# Reading a minibinder's interface with an SRPBCC family protein

The binder covers one face of a helix, several neighbouring loops and a small piece of strand on its target, an SRPBCC family protein from Oxalobacteraceae. Nonpolar side chains share this surface with threonines and a few charged residues.

Target sequence: MKVRALLQLSALGMGMLANGIAIAASASLLDVQERVVIAAAPDAVWKAVKDFDNMSWHPAVAATRLTEGRNNERQAVRLLTLKDGARMTEQLREHDDARKVQRYTLLDSPLPVTDYGASIAVAPAGDGGSTVTWQAQFRRKQDAPVDDAAIKTTIRGIFAAGLGHLKQLLEAAQ

Starting minibinder, 79 residues: SDEDNEEIDKMMEELLKKAEPSQKKFIRKTSKAMKKKGTSKDVEKLRKLYNDFKAGEPGAFAIVSIFLYILLPKLSKRK

All structures and binding changes described here are computational predictions, not observations.

At the start, the binder's helix 4 lies against target residues that include A60, D84, P110, L111, T154 and I158. Its helix 2 meets the target around P145, V146 and A150. Each trial mutates the incumbent, the best design so far, and is judged against it.

## Trial 1: P58E

Does P58E hurt the binder's binding?

Result: Yes, it is predicted to hurt.

Binder P58 sits in a loop and rests against target A161. Glutamate instead touches target G164 and hydrogen-bonds to the backbone of H165, while binder Y69 gains a hydrogen bond to the backbone of target A150. These bonds may not make up for losing proline's rigid ring, which can hold a loop in shape. The starting design remains the incumbent.

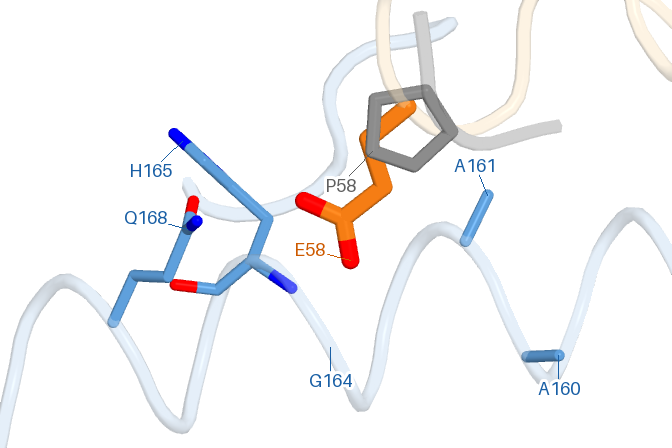
P58E near target A161, G164 and H165, with the old side chain in gray, the new one in orange and target residues in blue. Here and below, any dashes link polar atoms that lie close in one sampled model; a bond that most other predictions lack is treated as absent in the text.

## Trial 2: F26L and Y69F

What do F26L and Y69F together do to affinity for the target?

Result: They raise the predicted affinity.

In binder helix 2, F26 lies against target P145 and V146, whereas leucine only grazes V146 and T154. In helix 4, Y69F gives up a hydrogen bond to target T154, keeps contact with V146 and T154, and adds L111, P112 and I151. Binder K77 also gains a salt bridge to target D143.

A ring without a hydroxyl may settle better among these nonpolar residues, but neither mutation can be credited alone. Both carry forward.

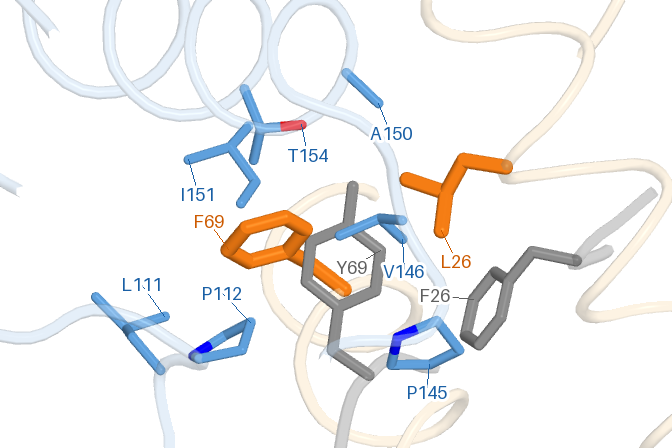
F26L and Y69F with target L111, P112, P145, V146, I151 and T154.

## Trial 3: G59M

What is the verdict on G59M?

Result: Detrimental to predicted binding.

Binder G59, in a loop, just brushes target P59 and A161. Methionine packs against both and reaches G164, and binder I70 picks up target A86. The added contact does not explain the decline; perhaps the loop needs a backbone shape that glycine adopts more easily. G59 stays.

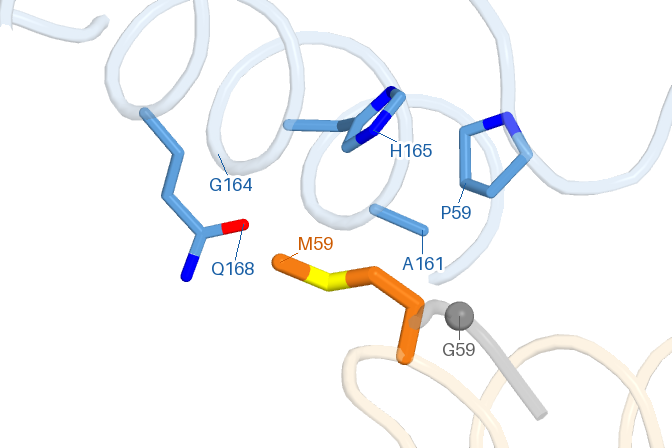
G59M beside target P59, A161 and G164.

## Trial 4: L72M

Is the L72M variant's binding stronger or weaker?

Result: Neither; it is computed to be about equal.

L72, in binder helix 4, leans on target P145, which methionine scarcely reaches. Binder K45 gains a hydrogen bond to the backbone of target D84, while binder K77 loses its salt bridge to target D143. These changes may offset each other, or each may matter little. The incumbent keeps L72.

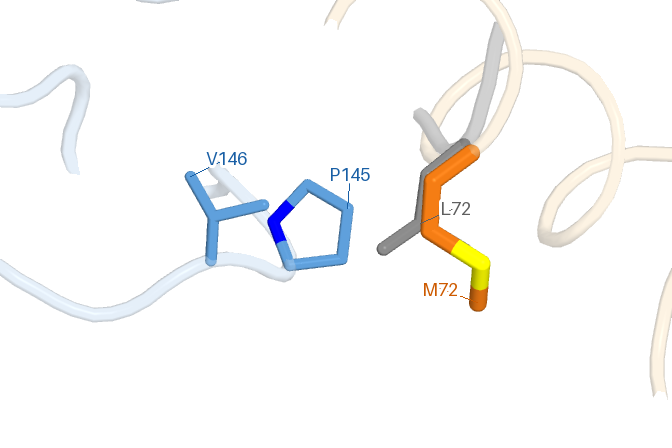
L72M next to target P145 and V146.

## Trial 5: L72K

Does L72K make this a better or a worse binder?

Result: A worse binder, by prediction.

Like methionine, lysine gives up most of the contact with target P145, and the salt bridge to D143 goes again. This time binder K29 also loses its hydrogen bond to the P145 backbone, and binder I70 leaves target L111. Since methionine is tolerated, a likely reading is that a charge here unsettles the surrounding packing. L72 stays.

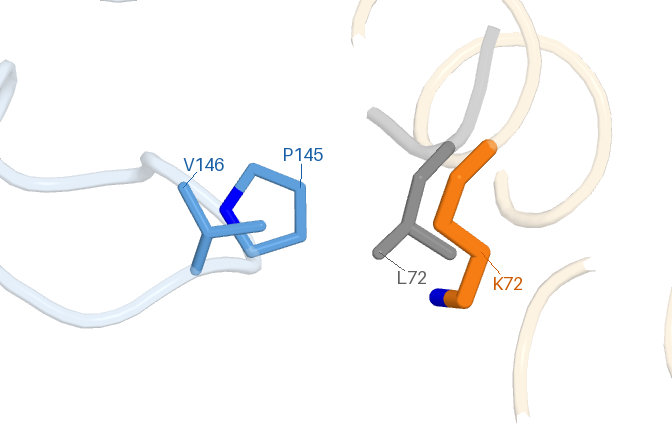
L72K next to target P145 and V146.

## Trial 6: I70L

Does I70L hurt binding?

Result: Yes, modelled binding suffers.

At this position in binder helix 4, both side chains contact target P110 and L111. Elsewhere, binder E20 parts from target T153, and binder K77 loses its salt bridge. Isoleucine branches closer to the backbone than leucine and may seat the helix better, though the local contacts show no difference. The incumbent is unchanged.

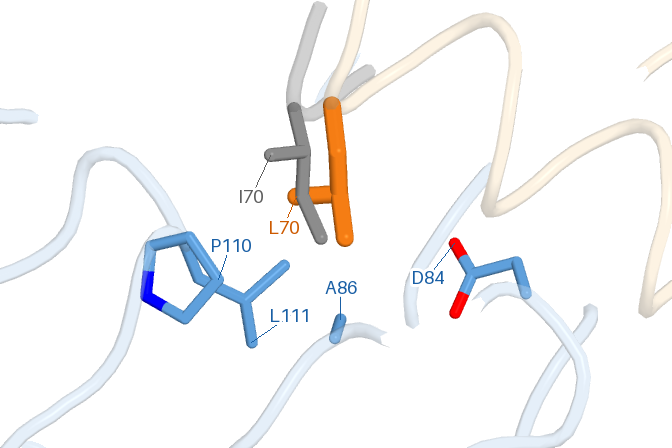
I70L among target D84, A86, P110 and L111.

## Trial 7: I63M

What does I63M do to affinity?

Result: Nothing meaningful; predicted affinity holds steady.

I63, in binder helix 4, touches target P59, A60 and K83. Methionine keeps A60 and K83 and trades P59 for L82 and D84. These target loops appear to accommodate either nonpolar shape. The incumbent retains I63.

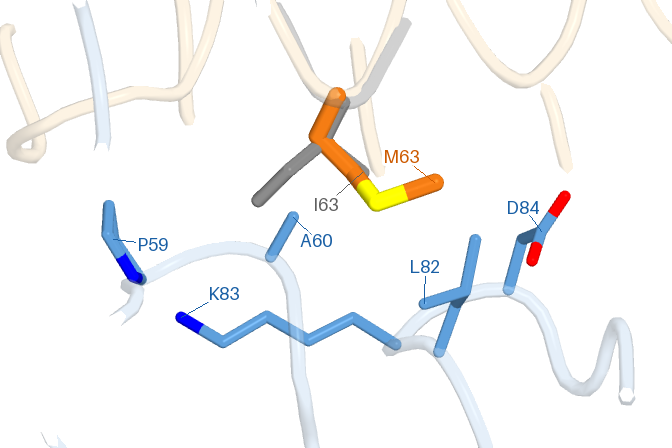
I63M with target P59, A60, L82, K83 and D84.

## Trial 8: S76V

What is the verdict on S76V?

Result: Beneficial to predicted binding.

S76, in binder helix 4, makes only glancing contact with target P145, whereas valine packs against it. Valine's methyl groups plausibly suit the nonpolar proline ring better than serine's hydroxyl does. S76V joins F26L and Y69F in the incumbent.

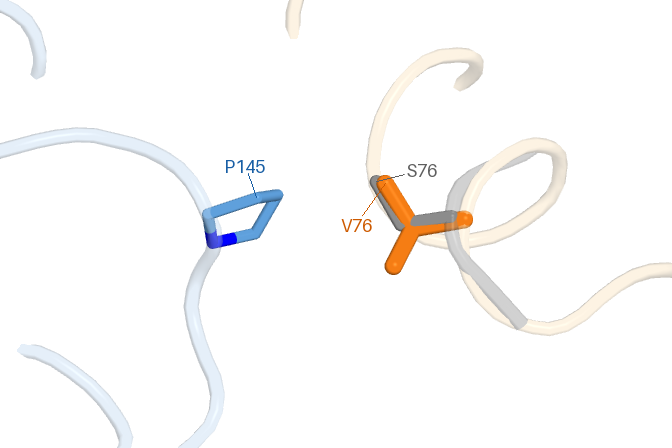
S76V beside target P145.

## Trial 9: A62Y

Which word fits the A62Y variant's binding, stronger or weaker?

Result: Weaker, by a large predicted margin.

A62, in binder helix 4, lightly touches G157, I158 and A161 on the target helix. Tyrosine presses on G157 and A161, and contacts shift elsewhere. Binder I63 swaps target K83 for P59, binder I70 gains target A86, and binder E20 and I66 lose target T153 and L82, respectively.

Small residues let helices approach closely, so the bulky ring probably pushes the binder out of position. A62 stays.

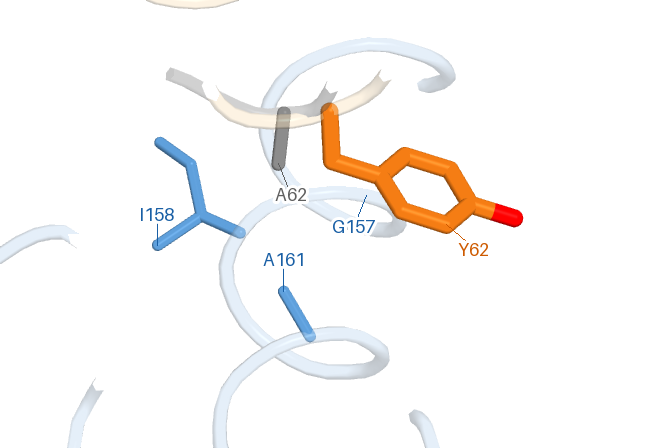
A62Y with target G157, I158 and A161.

## Trial 10: P58N

Would you expect a better or a worse binder from P58N?

Result: A far worse binder, according to the prediction.

In the incumbent, the binder's loop residue P58 rests on target H165. Asparagine replaces that contact with a hydrogen bond to target Q168. Binder I63 shifts from target K83 to P59, and binder I66 loses target L82. As with glutamate, a polar bond seems a poor substitute for proline's shape and stiffness. P58 is retained.

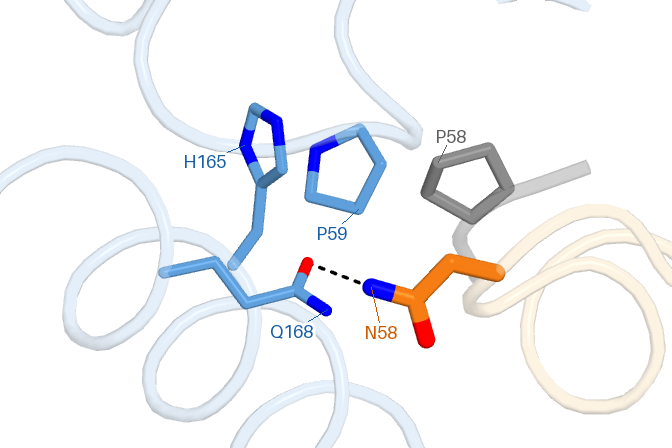
P58N near target P59, H165 and Q168.

## Trial 11: P58H

Does P58H hurt binding?

Result: Yes, it is expected to weaken it.

Where proline contacts target H165, histidine touches G164, H165 and Q168 and hydrogen-bonds to the backbones of A161 and H165. Binder I63 and I66 change as they do with asparagine. Glutamate, asparagine and histidine all add hydrogen bonds yet fare worse, which suggests that loop geometry matters more here. The incumbent stands.

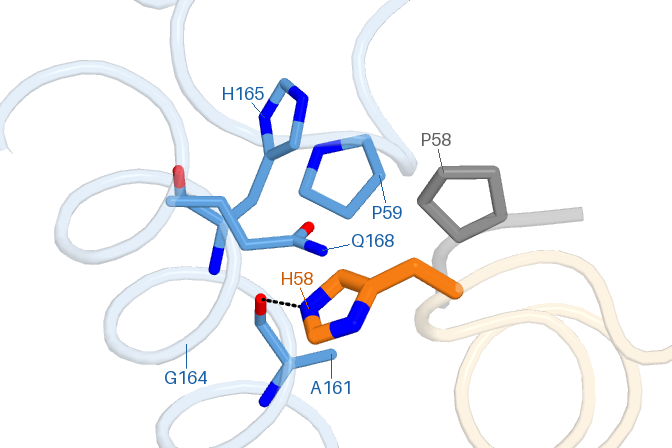
P58H with target A161, G164, H165 and Q168.

## Trial 12: F69R and V76A

What do F69R and V76A together do to affinity?

Result: They lower the predicted affinity sharply.

In binder helix 4, F69 nestles among target L111, P112, V146, I151 and T154, and V76 covers target P145. The variant cannot be placed reliably on the target, so its contacts are unknown. Burying arginine's charge would likely be costly, and alanine offers less surface than valine, but their effects cannot be separated. Neither is kept.

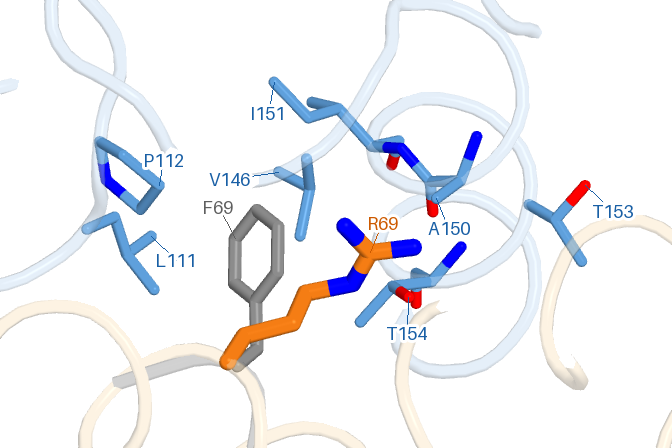
F69R, with the variant laid onto the earlier design's pose, near target L111, P112, V146, I151 and T154.

## Trial 13: S22D

What is the verdict on S22D?

Result: Neutral for computed binding.

S22, in binder helix 2, touches target A149 and hydrogen-bonds to T153. Aspartate preserves both interactions and adds packing against T153. Either small polar residue seems able to do the job, and the incumbent keeps serine.

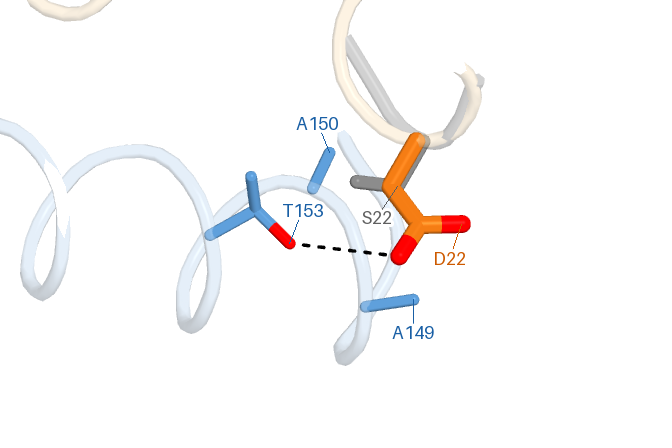
S22D beside target A149, A150 and T153.

## Trial 14: L49W

Is binding stronger or weaker with L49W?

Result: Much weaker, as modelled.

L49, in binder helix 3, contacts target D84, and tryptophan contacts both K83 and D84. That change alone does not account for so large a drop. The big ring may crowd this charged target loop or disturb the binder's own packing. L49 stays.

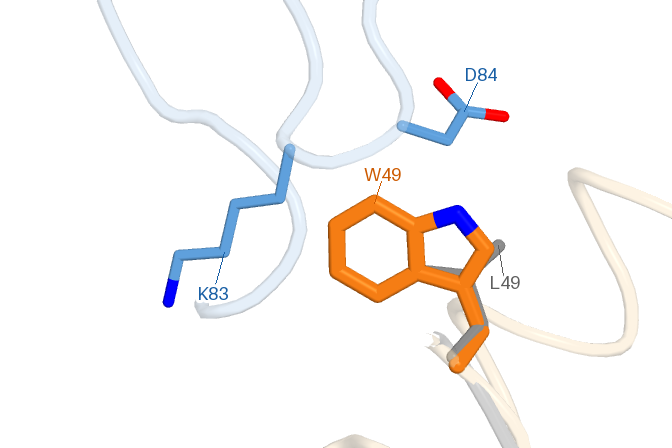
L49W next to target K83 and D84.

## Trial 15: F69L

Does F69L turn this into a better or a worse binder?

Result: A better binder, by prediction.

In binder helix 4, leucine keeps phenylalanine's contacts with target P112, V146 and T154 but gives up L111 and I151. Binder Q23 gains a hydrogen bond to target T154, and binder I66 gains contact with T154 while losing target L82. A smaller side chain that is still nonpolar may let its neighbours close in on the target helix. F69L carries forward.

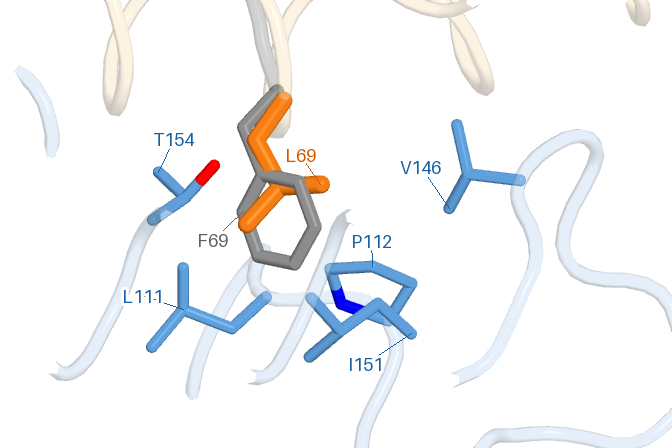
F69L among target L111, P112, V146, I151 and T154.

## The best design

The best design of the series differs from the start by F26L, Y69L and S76V. Its predicted binding is far better than the starting design's, and its interface is modelled with confidence.

Final sequence: SDEDNEEIDKMMEELLKKAEPSQKKLIRKTSKAMKKKGTSKDVEKLRKLYNDFKAGEPGAFAIVSIFLLILLPKLVKRK

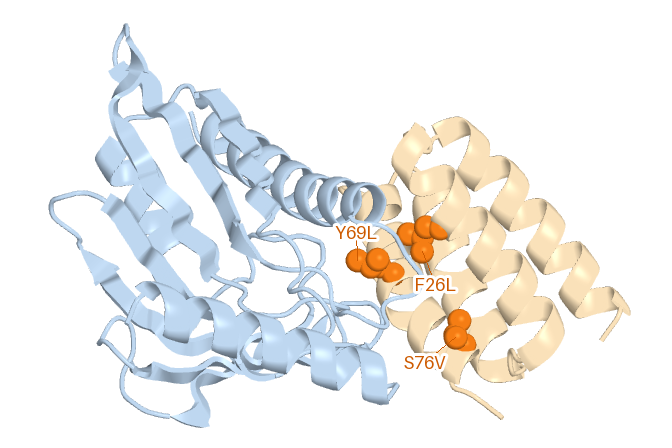
The whole final complex, with the target in pale blue, the binder in pale orange and the side chains that differ from the start as orange spheres.

## What this target wants from a binder

The predictions favor a nonpolar face on binder helix 4. There, I63, I66, F67, L69 and I70 together cover target A60, K83, D84, P110 to P112, V146, T154 and I158. Shape matters: leucine does better than phenylalanine at binder position 69, isoleucine does better than leucine at 70, and 63 accepts isoleucine or methionine. Around target P145, the favored binder residues are also nonpolar, with leucine or methionine at 72 and valine at 76.

Binder helix 2 supplies hydrogen bonds, from S22 to target T153, Q23 to target T154 and K29 to the backbone of target P145. Aspartate serves about as well at 22. Binder L26 contacts target V146, though its own contribution is not isolated.

The predictions also favor keeping proline at 58 and glycine at 59 in the binder's loop, and a small residue at 62 facing the target helix. They argue against large aromatic rings at 49 and 62, lysine at 72, and arginine at 69 paired with alanine at 76. On this surface, extra contacts or hydrogen bonds alone are a poor guide to better predicted binding.